Biochemist: The target is a DUF5615 family PIN-like protein from Caldilineaceae, possibly a single domain of it: MGPRFLLDEHVNPAIQRQLQRRSLDLMVRRVGETGAPPKGTPDPELLAWAETERFVLVSEDRSTLPDCLRARLDGGGHSYGILWIRPGTTVGRLIEELFLIWQVCEEDEFRDRGIYIPL

The starting design is a 90-residue minibinder: DEEEEDEERLSGLRAFVSKMDPEDFQQFREMHRLVAGNEELLEVFKEGFKEIMRSAKSMSPDEFKEAVDEAFAYMEELMENNPEFRLLLR

Predicted complex (target, then binder):
């Protein structure tokens, strides 16, 4: 089963819509939507929610999440991972990349890691 | 050991993604869809492509394309020998 994506509040909303058009089986949620963490959720709580609900975080923001992930791992917690969007990545390229990752990767491919995308 | 395995896995994944052309991606997606409802075939499909991913970094473009084509042909043969899927392959 491929990764389930949780899009950070700063990620272009069109990405969620276009991924859903490509496959109904692809799980993607956005921070701030009903049933997902609200906007402004502190990073430690966001990481905890994502592990419980089995989501890989997709984010443009590299300021505090790396330190929070490290602290979580040091404390014995885990993560399904974080995908960092490289600056300058177009919306179209990001959609293609996430769809590809969903198709070829296992759910735990990025366990306990932060990885830049596109690969 | 775990860190080394993770780095090798990501390196192979990156090489695999960079060497797949659009037609190969399309065929990969279609095959995945066809076998998704059969756990045995899905596992064979995933293991076959994981093997290619592990070797992708060391393959020439021609070797990579041949390996991918052989993996698809093998999966088609397995599906033809499985009565459940014969009608879907017509």
């Amino acid at each position: 089963m491929g990764p389930r994506f949780l899009l950070d509040e700063h990620v272009n909303p069109a990405i969620q819509r276009q991924l859903q058009r490509r496959s109904l089986d692809l799980m993607v949620r956005r921070v701030g939507e009903t049933g997902a963490p609200p906007k402004g959720t502190p990073d430690p709580e966001l990481l905890a929610w994502a592990e419980t609900e089995r989501f890989v975080l997709v984010s443009e923001d590299r300021s505090t999440l790396p330190d929070c992930l490290r602290a979580r791992l040091d404390g014995g917690g885990h993560s399904y991972g974080i995908l960092w969007i490289r600056p300058g990545t177009t919306v179209g390229r990001l959609i293609e990349e996430l769809f590809l990752i969903w198709q070829v990767c296992e759910e735990d491919e990025f366990r306990d890691r932060g990885i830049y995308i596109p690969l | 050991d775990e860190e080394e395995e993770d780095e090798e896995r990501l390196s192979g994944l990156r090489a695999f993604v960079s060497k797949m052309d659009p037609e190969d991606f399309q065929q990969f997606r279609e095959m995945h869809r066809l076998v998704a409802g059969n756990e045995e075939l899905l596992e064979v499909f995933k293991e076959g492509f994981k093997e290619i991913m592990r070797s992708a970094k060391s393959m020439s473009p021609d070797e990579f394309k041949e390996a991918v084509d052989e993996a698809f042909a093998y999966m088609e043969e397995l599906m033809e020998n499985n009565p459940e899927f014969r009608l879907l392959l017509r």

Where do they meet?

Structural biologist: Mainly along the target's helical stretch from Arg93 to Val104, the following loop with Glu106 and Glu109, and a strand bearing Arg113 and Ile115. The binder faces them with its first three helices. All structures and binding effects here are model predictions, not experimental findings.

Biochemist: Each trial is compared with the baseline, the best design so far. Take Phe49→Leu, in binder helix 3, where the ring has no stable contact with the target. True or false: predicted binding changes very little.

Structural biologist: False; it improves greatly, and this becomes the baseline. Leu49 rests against the target's Val104, and the backbone of binder Phe28 gains a hydrogen bond to target Gln103. The smaller side chain probably lets the surfaces settle together.

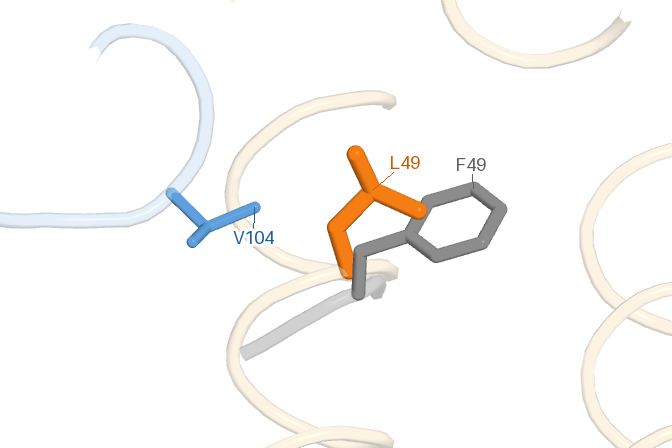
Phe49→Leu near target Val104, with the old binder overlaid on the new pose, the old side chain gray, the new orange and target residues blue. Only one of the repeated predictions is pictured each time, with dashes for its possible hydrogen bonds; the text counts only contacts that most of the models share.

Biochemist: Binder Phe16, in helix 1, lies against the target's Leu100 and Val104. How does Phe16→Tyr fare in the predictions?

Structural biologist: It fares worse and is dropped. Tyrosine keeps both contacts, but binder Phe28 loses its hydrogen bond. An added hydroxyl may fit poorly on this nonpolar patch.

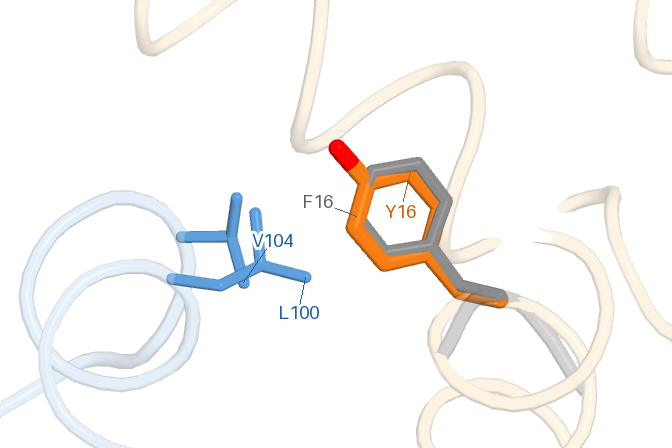
Phe16→Tyr beside target Leu100 and Val104.

Biochemist: Binder Leu10, also in helix 1, touches the target's Phe110, Arg113 and Ile115. Which way does predicted affinity move with Leu10→Ile?

Structural biologist: Essentially nowhere, so leucine stays. Isoleucine meets the same residues, suggesting that either shape serves at this size.

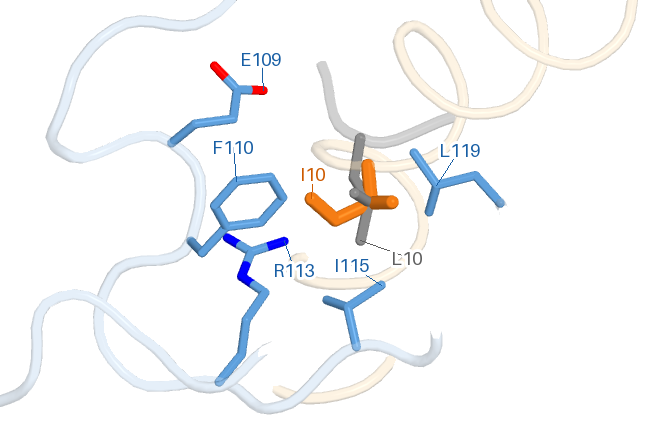
Leu10→Ile among target Glu109, Phe110, Arg113, Ile115 and Leu119.

Biochemist: How do Arg9→Lys and Leu10→Glu together change expected affinity? Leu10 has those same partners, while its neighbor Arg9 has no persistent one in this baseline.

Structural biologist: They probably lower it, and neither is kept. The pose shifts: Lys9 makes a backbone hydrogen bond with target Arg113, Glu10 only grazes that arginine, and binder Phe16 leaves the target's Leu100 and Val104. Putting a charge on a hydrophobic contact is a plausible cause, though the mutations aren't separated.

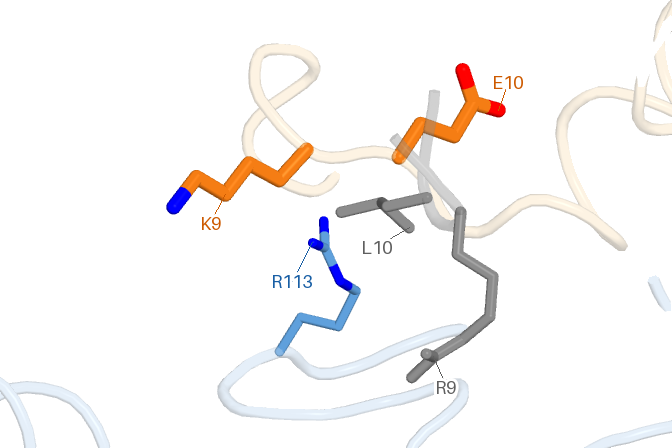
Arg9→Lys and Leu10→Glu near target Arg113, with the old binder overlaid on the new pose.

Biochemist: In helix 2, binder Arg29 forms a salt bridge with target Glu96 and touches Phe99 and the like-charged Arg22. True or false: Arg29→Glu hardly alters predicted binding.

Structural biologist: False; it improves, giving a new baseline. Glu29 still touches Phe99 and now pairs with Arg22. Turning that repulsion into attraction apparently outweighs losing the bridge to Glu96.

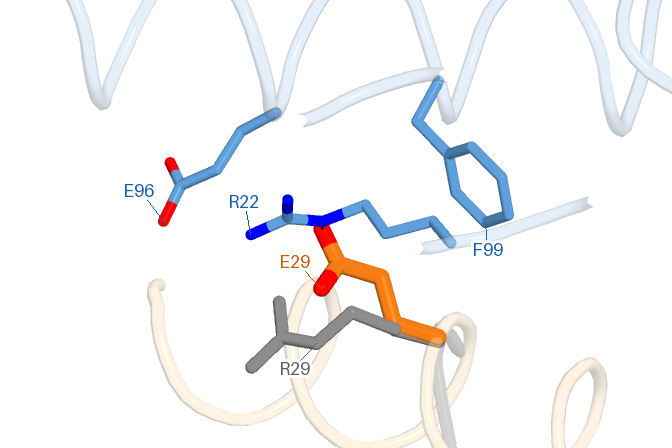
Arg29→Glu with target Arg22, Glu96 and Phe99.

Biochemist: Binder Phe25, in helix 2, contacts the target's Glu96 and Leu100. Lys50, in helix 3, touches target Val104 and forms a salt bridge with Glu106. How does Phe25→Leu with Lys50→Val fare computationally?

Structural biologist: Much worse, so both are discarded. Leu25 keeps its partners, but Val50 retains only Val104, and the hydrogen bond from binder Phe28 disappears. The lost salt bridge is a likely contributor, although the smaller residue at 25 may also matter.

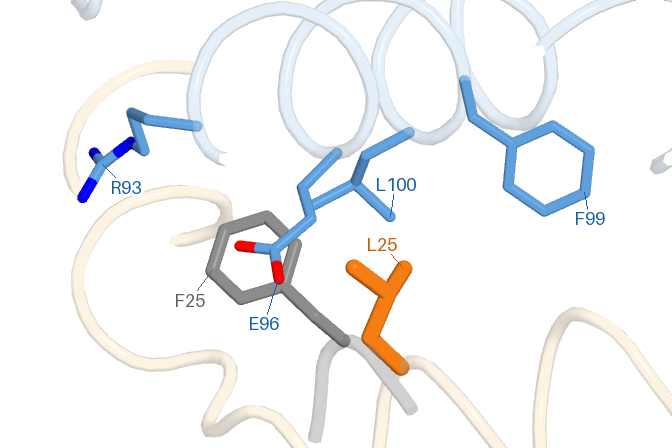
Phe25→Leu with target Arg93, Glu96, Phe99 and Leu100.

Biochemist: Now Phe25→Arg, at that same contact, with Ala36→Val, further along helix 2 where alanine has no lasting partner. Which direction does modelled affinity take?

Structural biologist: It stays about level, and the baseline stands. Arg25 merely brushes the target's Glu96 and Leu100, while Val36 reaches its Asp25 and Trp102. A loss and a gain may cancel, or both may be minor.

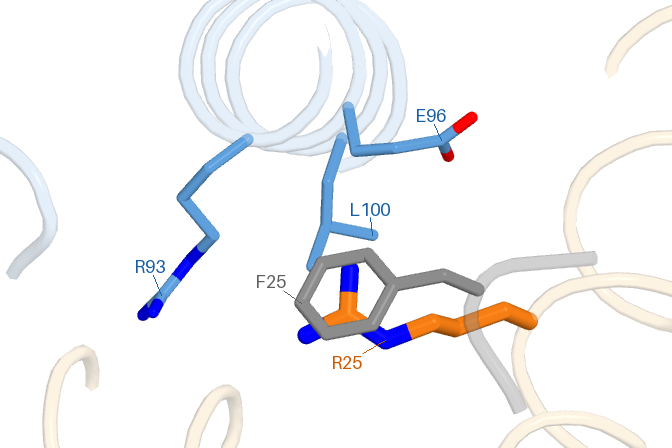
Phe25→Arg near target Arg93, Glu96 and Leu100.

Biochemist: Binder Lys46, in helix 3, leans on target Gln103. How does Lys46→Arg change predicted affinity?

Structural biologist: It probably leaves it unchanged, and isn't adopted here. Arginine touches the target's Met1 and hydrogen-bonds to the backbone of Gln103. A bond this near the solvent may do little more than replace one to water.

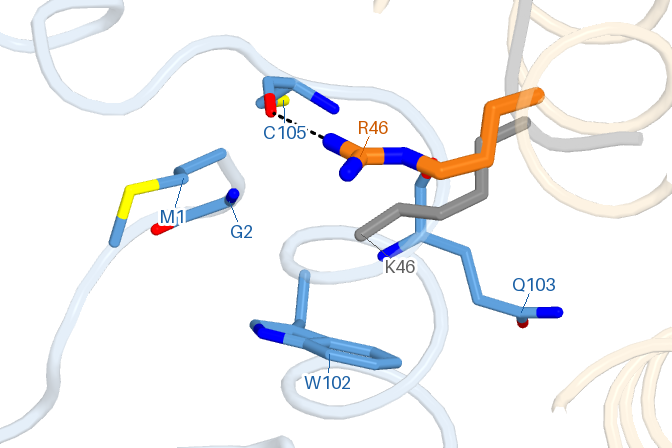
Lys46→Arg with target Met1, Gly2, Trp102, Gln103 and Cys105.

Biochemist: In helix 1, binder Asp6 just skims target Arg113, and Phe16 covers Leu100 and Val104. True or false: Asp6→Ile with Phe16→Trp makes little difference to computed binding.

Structural biologist: False; it deteriorates sharply, and both are dropped. Ile6 sits against Arg113 and Trp16 keeps the old partners, so the contacts don't explain it. Given the tyrosine result, I suspect excess bulk at 16, but Ile6 could share the blame.

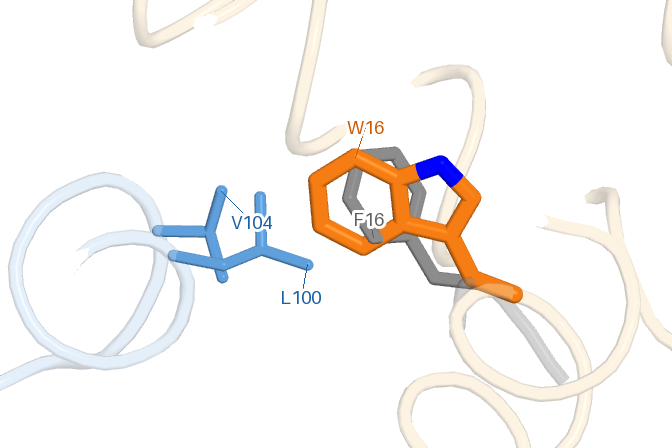
Phe16→Trp beside target Leu100 and Val104.

Biochemist: Next is Asp6→Ala with Lys46→Arg, the old residues again skimming target Arg113 and leaning on Gln103, respectively. How does that variant fare in the model?

Structural biologist: It fares better, and both enter the baseline. Ala6 still only skims Arg113, while Arg46 hydrogen-bonds to the target backbone at Trp102 and Gln103. Since arginine alone changes little, Ala6 or the combination seems responsible. Alanine may steady the helix in this very acidic stretch of the binder.

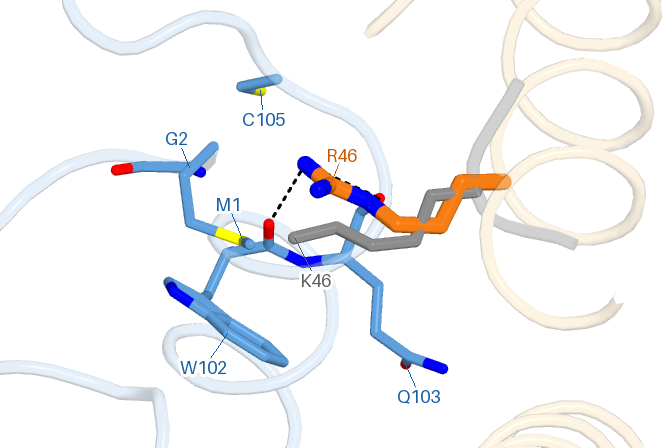
Lys46→Arg near target Met1, Gly2, Trp102, Gln103 and Cys105.

Biochemist: Binder Phe28, in helix 2, lies on target Leu100 and makes that backbone hydrogen bond to Gln103. Where does predicted affinity go with Phe28→Ala?

Structural biologist: Steeply downward, so phenylalanine stays. The variant can't be placed reliably on the target, which leaves its contacts unknown. The ring probably anchors helix 2 and may also support the binder's fold.

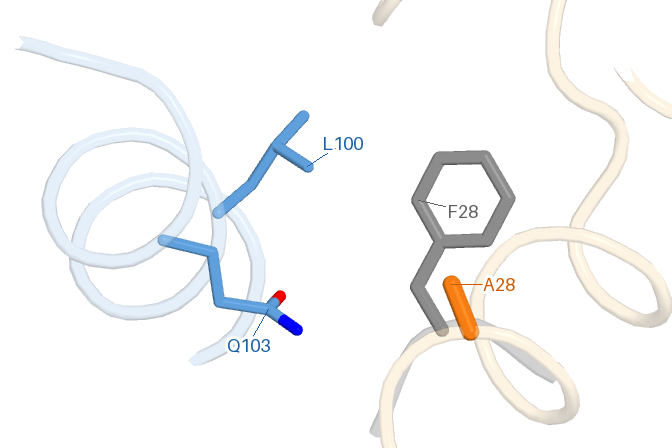
Phe28→Ala overlaid on the earlier design's pose, with target Leu100 and Gln103.

Biochemist: Binder Ala36 still has no regular partner. How does Ala36→Glu change expected affinity?

Structural biologist: It probably leaves it as it is, and alanine remains. Glu36 makes only a glancing contact with target Ser23, consistent with a tolerant position at the rim.

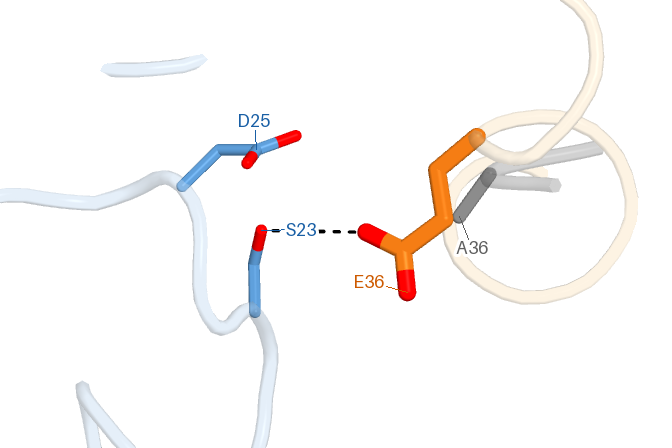
Ala36→Glu near target Ser23 and Asp25.

Biochemist: Binder Arg46 bonds to the target backbone at Trp102 and Gln103. True or false: reverting it, Arg46→Lys, changes predicted binding very little.

Structural biologist: True, and the baseline keeps arginine. Lysine trades those bonds for a simple contact with Trp102. Either cation seems adequate, which points to Ala6 as the main source of the earlier gain.

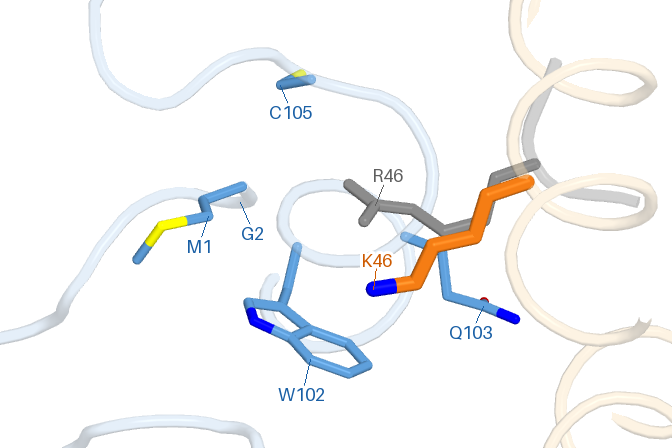
Arg46→Lys with target Met1, Gly2, Trp102, Gln103 and Cys105.

Biochemist: Consider Phe16→Leu, Met53→Ser and Tyr74→Lys together. Phe16 touches the target's Leu100 and Val104, Met53 in helix 3 touches Val104, and Tyr74 in helix 4 has no steady partner there. How do they fare in the predictions?

Structural biologist: Better, and all three are carried forward. Leu16 keeps Leu100, Ser53 scarcely reaches Val104, and Lys74 stays clear of the target. Binder Leu13 moves onto Val104 from Cys105 and Phe110, and Leu49 adds target Gln103. Less bulk around Val104 may allow a snugger fit, though no single mutation can take the credit.

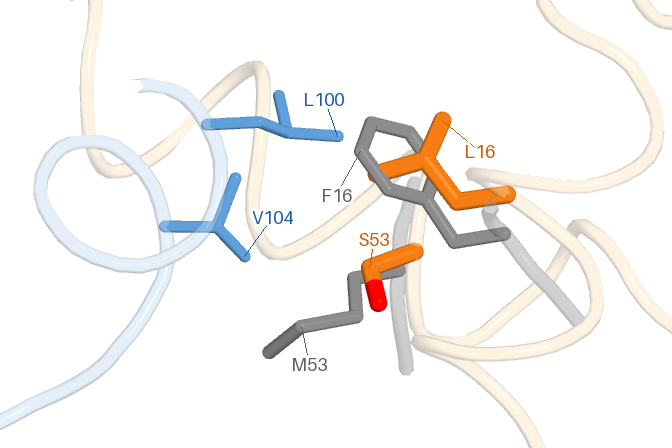
Phe16→Leu and Met53→Ser with target Leu100 and Val104.

Biochemist: Binder Ser11, in helix 1, makes no consistent target contact. Which way does computed affinity move with Ser11→Ala?

Structural biologist: It stays put, so serine is retained. Alanine finds no partner either, presumably because this position is outside the interface.

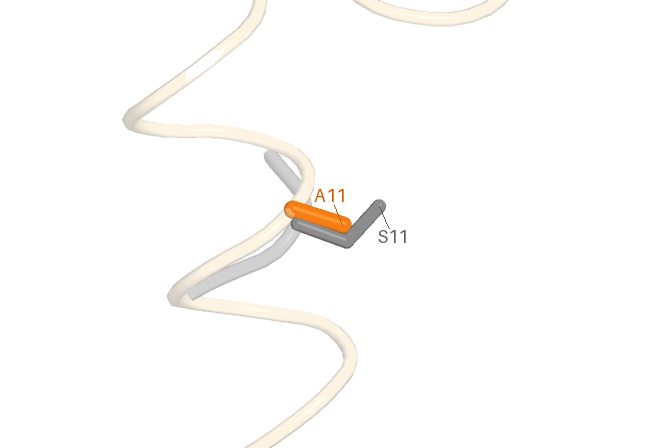
Ser11→Ala, with no target residue close enough to draw.

Biochemist: Binder Met20, in the loop after helix 1, rests on target Leu100. How does Met20→Phe change predicted affinity?

Structural biologist: It probably lowers it a great deal, and methionine stays. Phe20 still meets Leu100, but binder Phe28 and Arg46 both lose their hydrogen bonds to target Gln103. A rigid ring may displace neighbors that flexible methionine accommodates.

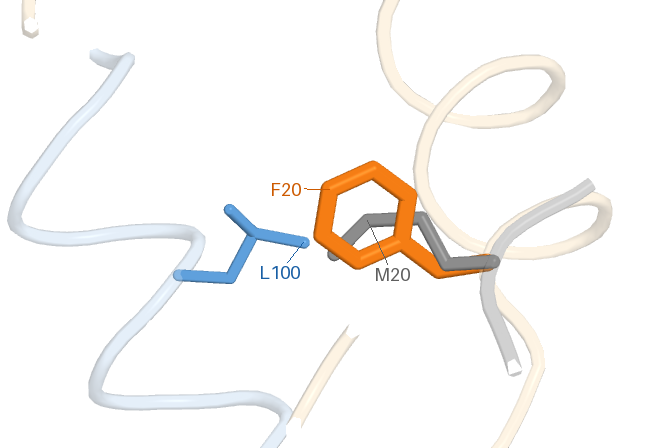
Met20→Phe beside target Leu100.

Biochemist: In this baseline, binder Leu10 touches target Ile115. True or false: Leu10→Tyr has little effect on modelled binding.

Structural biologist: False; it deteriorates severely, and leucine remains. Tyr10 adds contact with the target's Glu109, Phe110 and Arg113, hydrogen-bonding to Arg113 and the Glu109 backbone. Yet binder Glu7 loses its salt bridge to Arg113, and Phe28 comes off target Leu100. The ring seems to win local contacts at the expense of the wider fit.

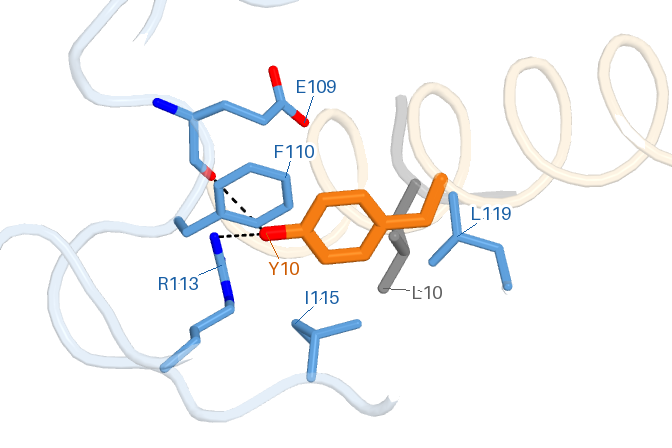
Leu10→Tyr among target Glu109, Phe110, Arg113, Ile115 and Leu119.

Biochemist: Which design is best overall?

Structural biologist: The one carrying Asp6→Ala, Phe16→Leu, Arg29→Glu, Lys46→Arg, Phe49→Leu, Met53→Ser and Tyr74→Lys. It is predicted to bind far better than the start, with a confidently modelled interface: DEEEEAEERLSGLRALVSKMDPEDFQQFEEMHRLVAGNEELLEVFREGLKEISRSAKSMSPDEFKEAVDEAFAKMEELMENNPEFRLLLR

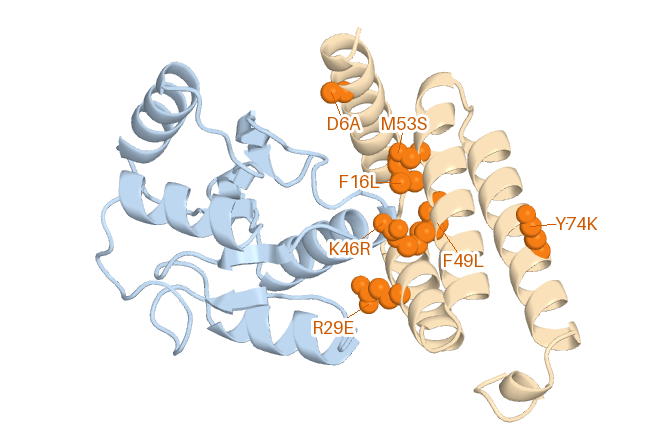
The final complex, with the target pale blue, the binder pale orange and side chains that differ from the start as orange spheres.

Biochemist: So what does this target want from a binder?

Structural biologist: The predictions favor a closely fitted hydrophobic cover over the target's Leu100 and Val104. The binder supplies Leu13, Leu16, Met20, Phe25 and Leu49, with Phe28 as an aromatic anchor whose backbone bonds to target Gln103. Binder position 10 suits a medium aliphatic residue against target Ile115.

Around that core, they favor complementary charges: binder Glu29 facing target Arg22, and probably Lys50 facing Glu106, with Glu7 and Arg9 pairing with the target's Arg113 and Glu109. Alanine suits binder position 6, either lysine or arginine serves at 46, and 11 and 36 look tolerant.

They disfavor removing the ring at 28, placing aromatics at 10, 20 or 49, going larger than phenylalanine at 16, setting a positive charge against target Arg22, and possibly putting an acid at 10. Extra contacts appear to be worth little when they unseat the core.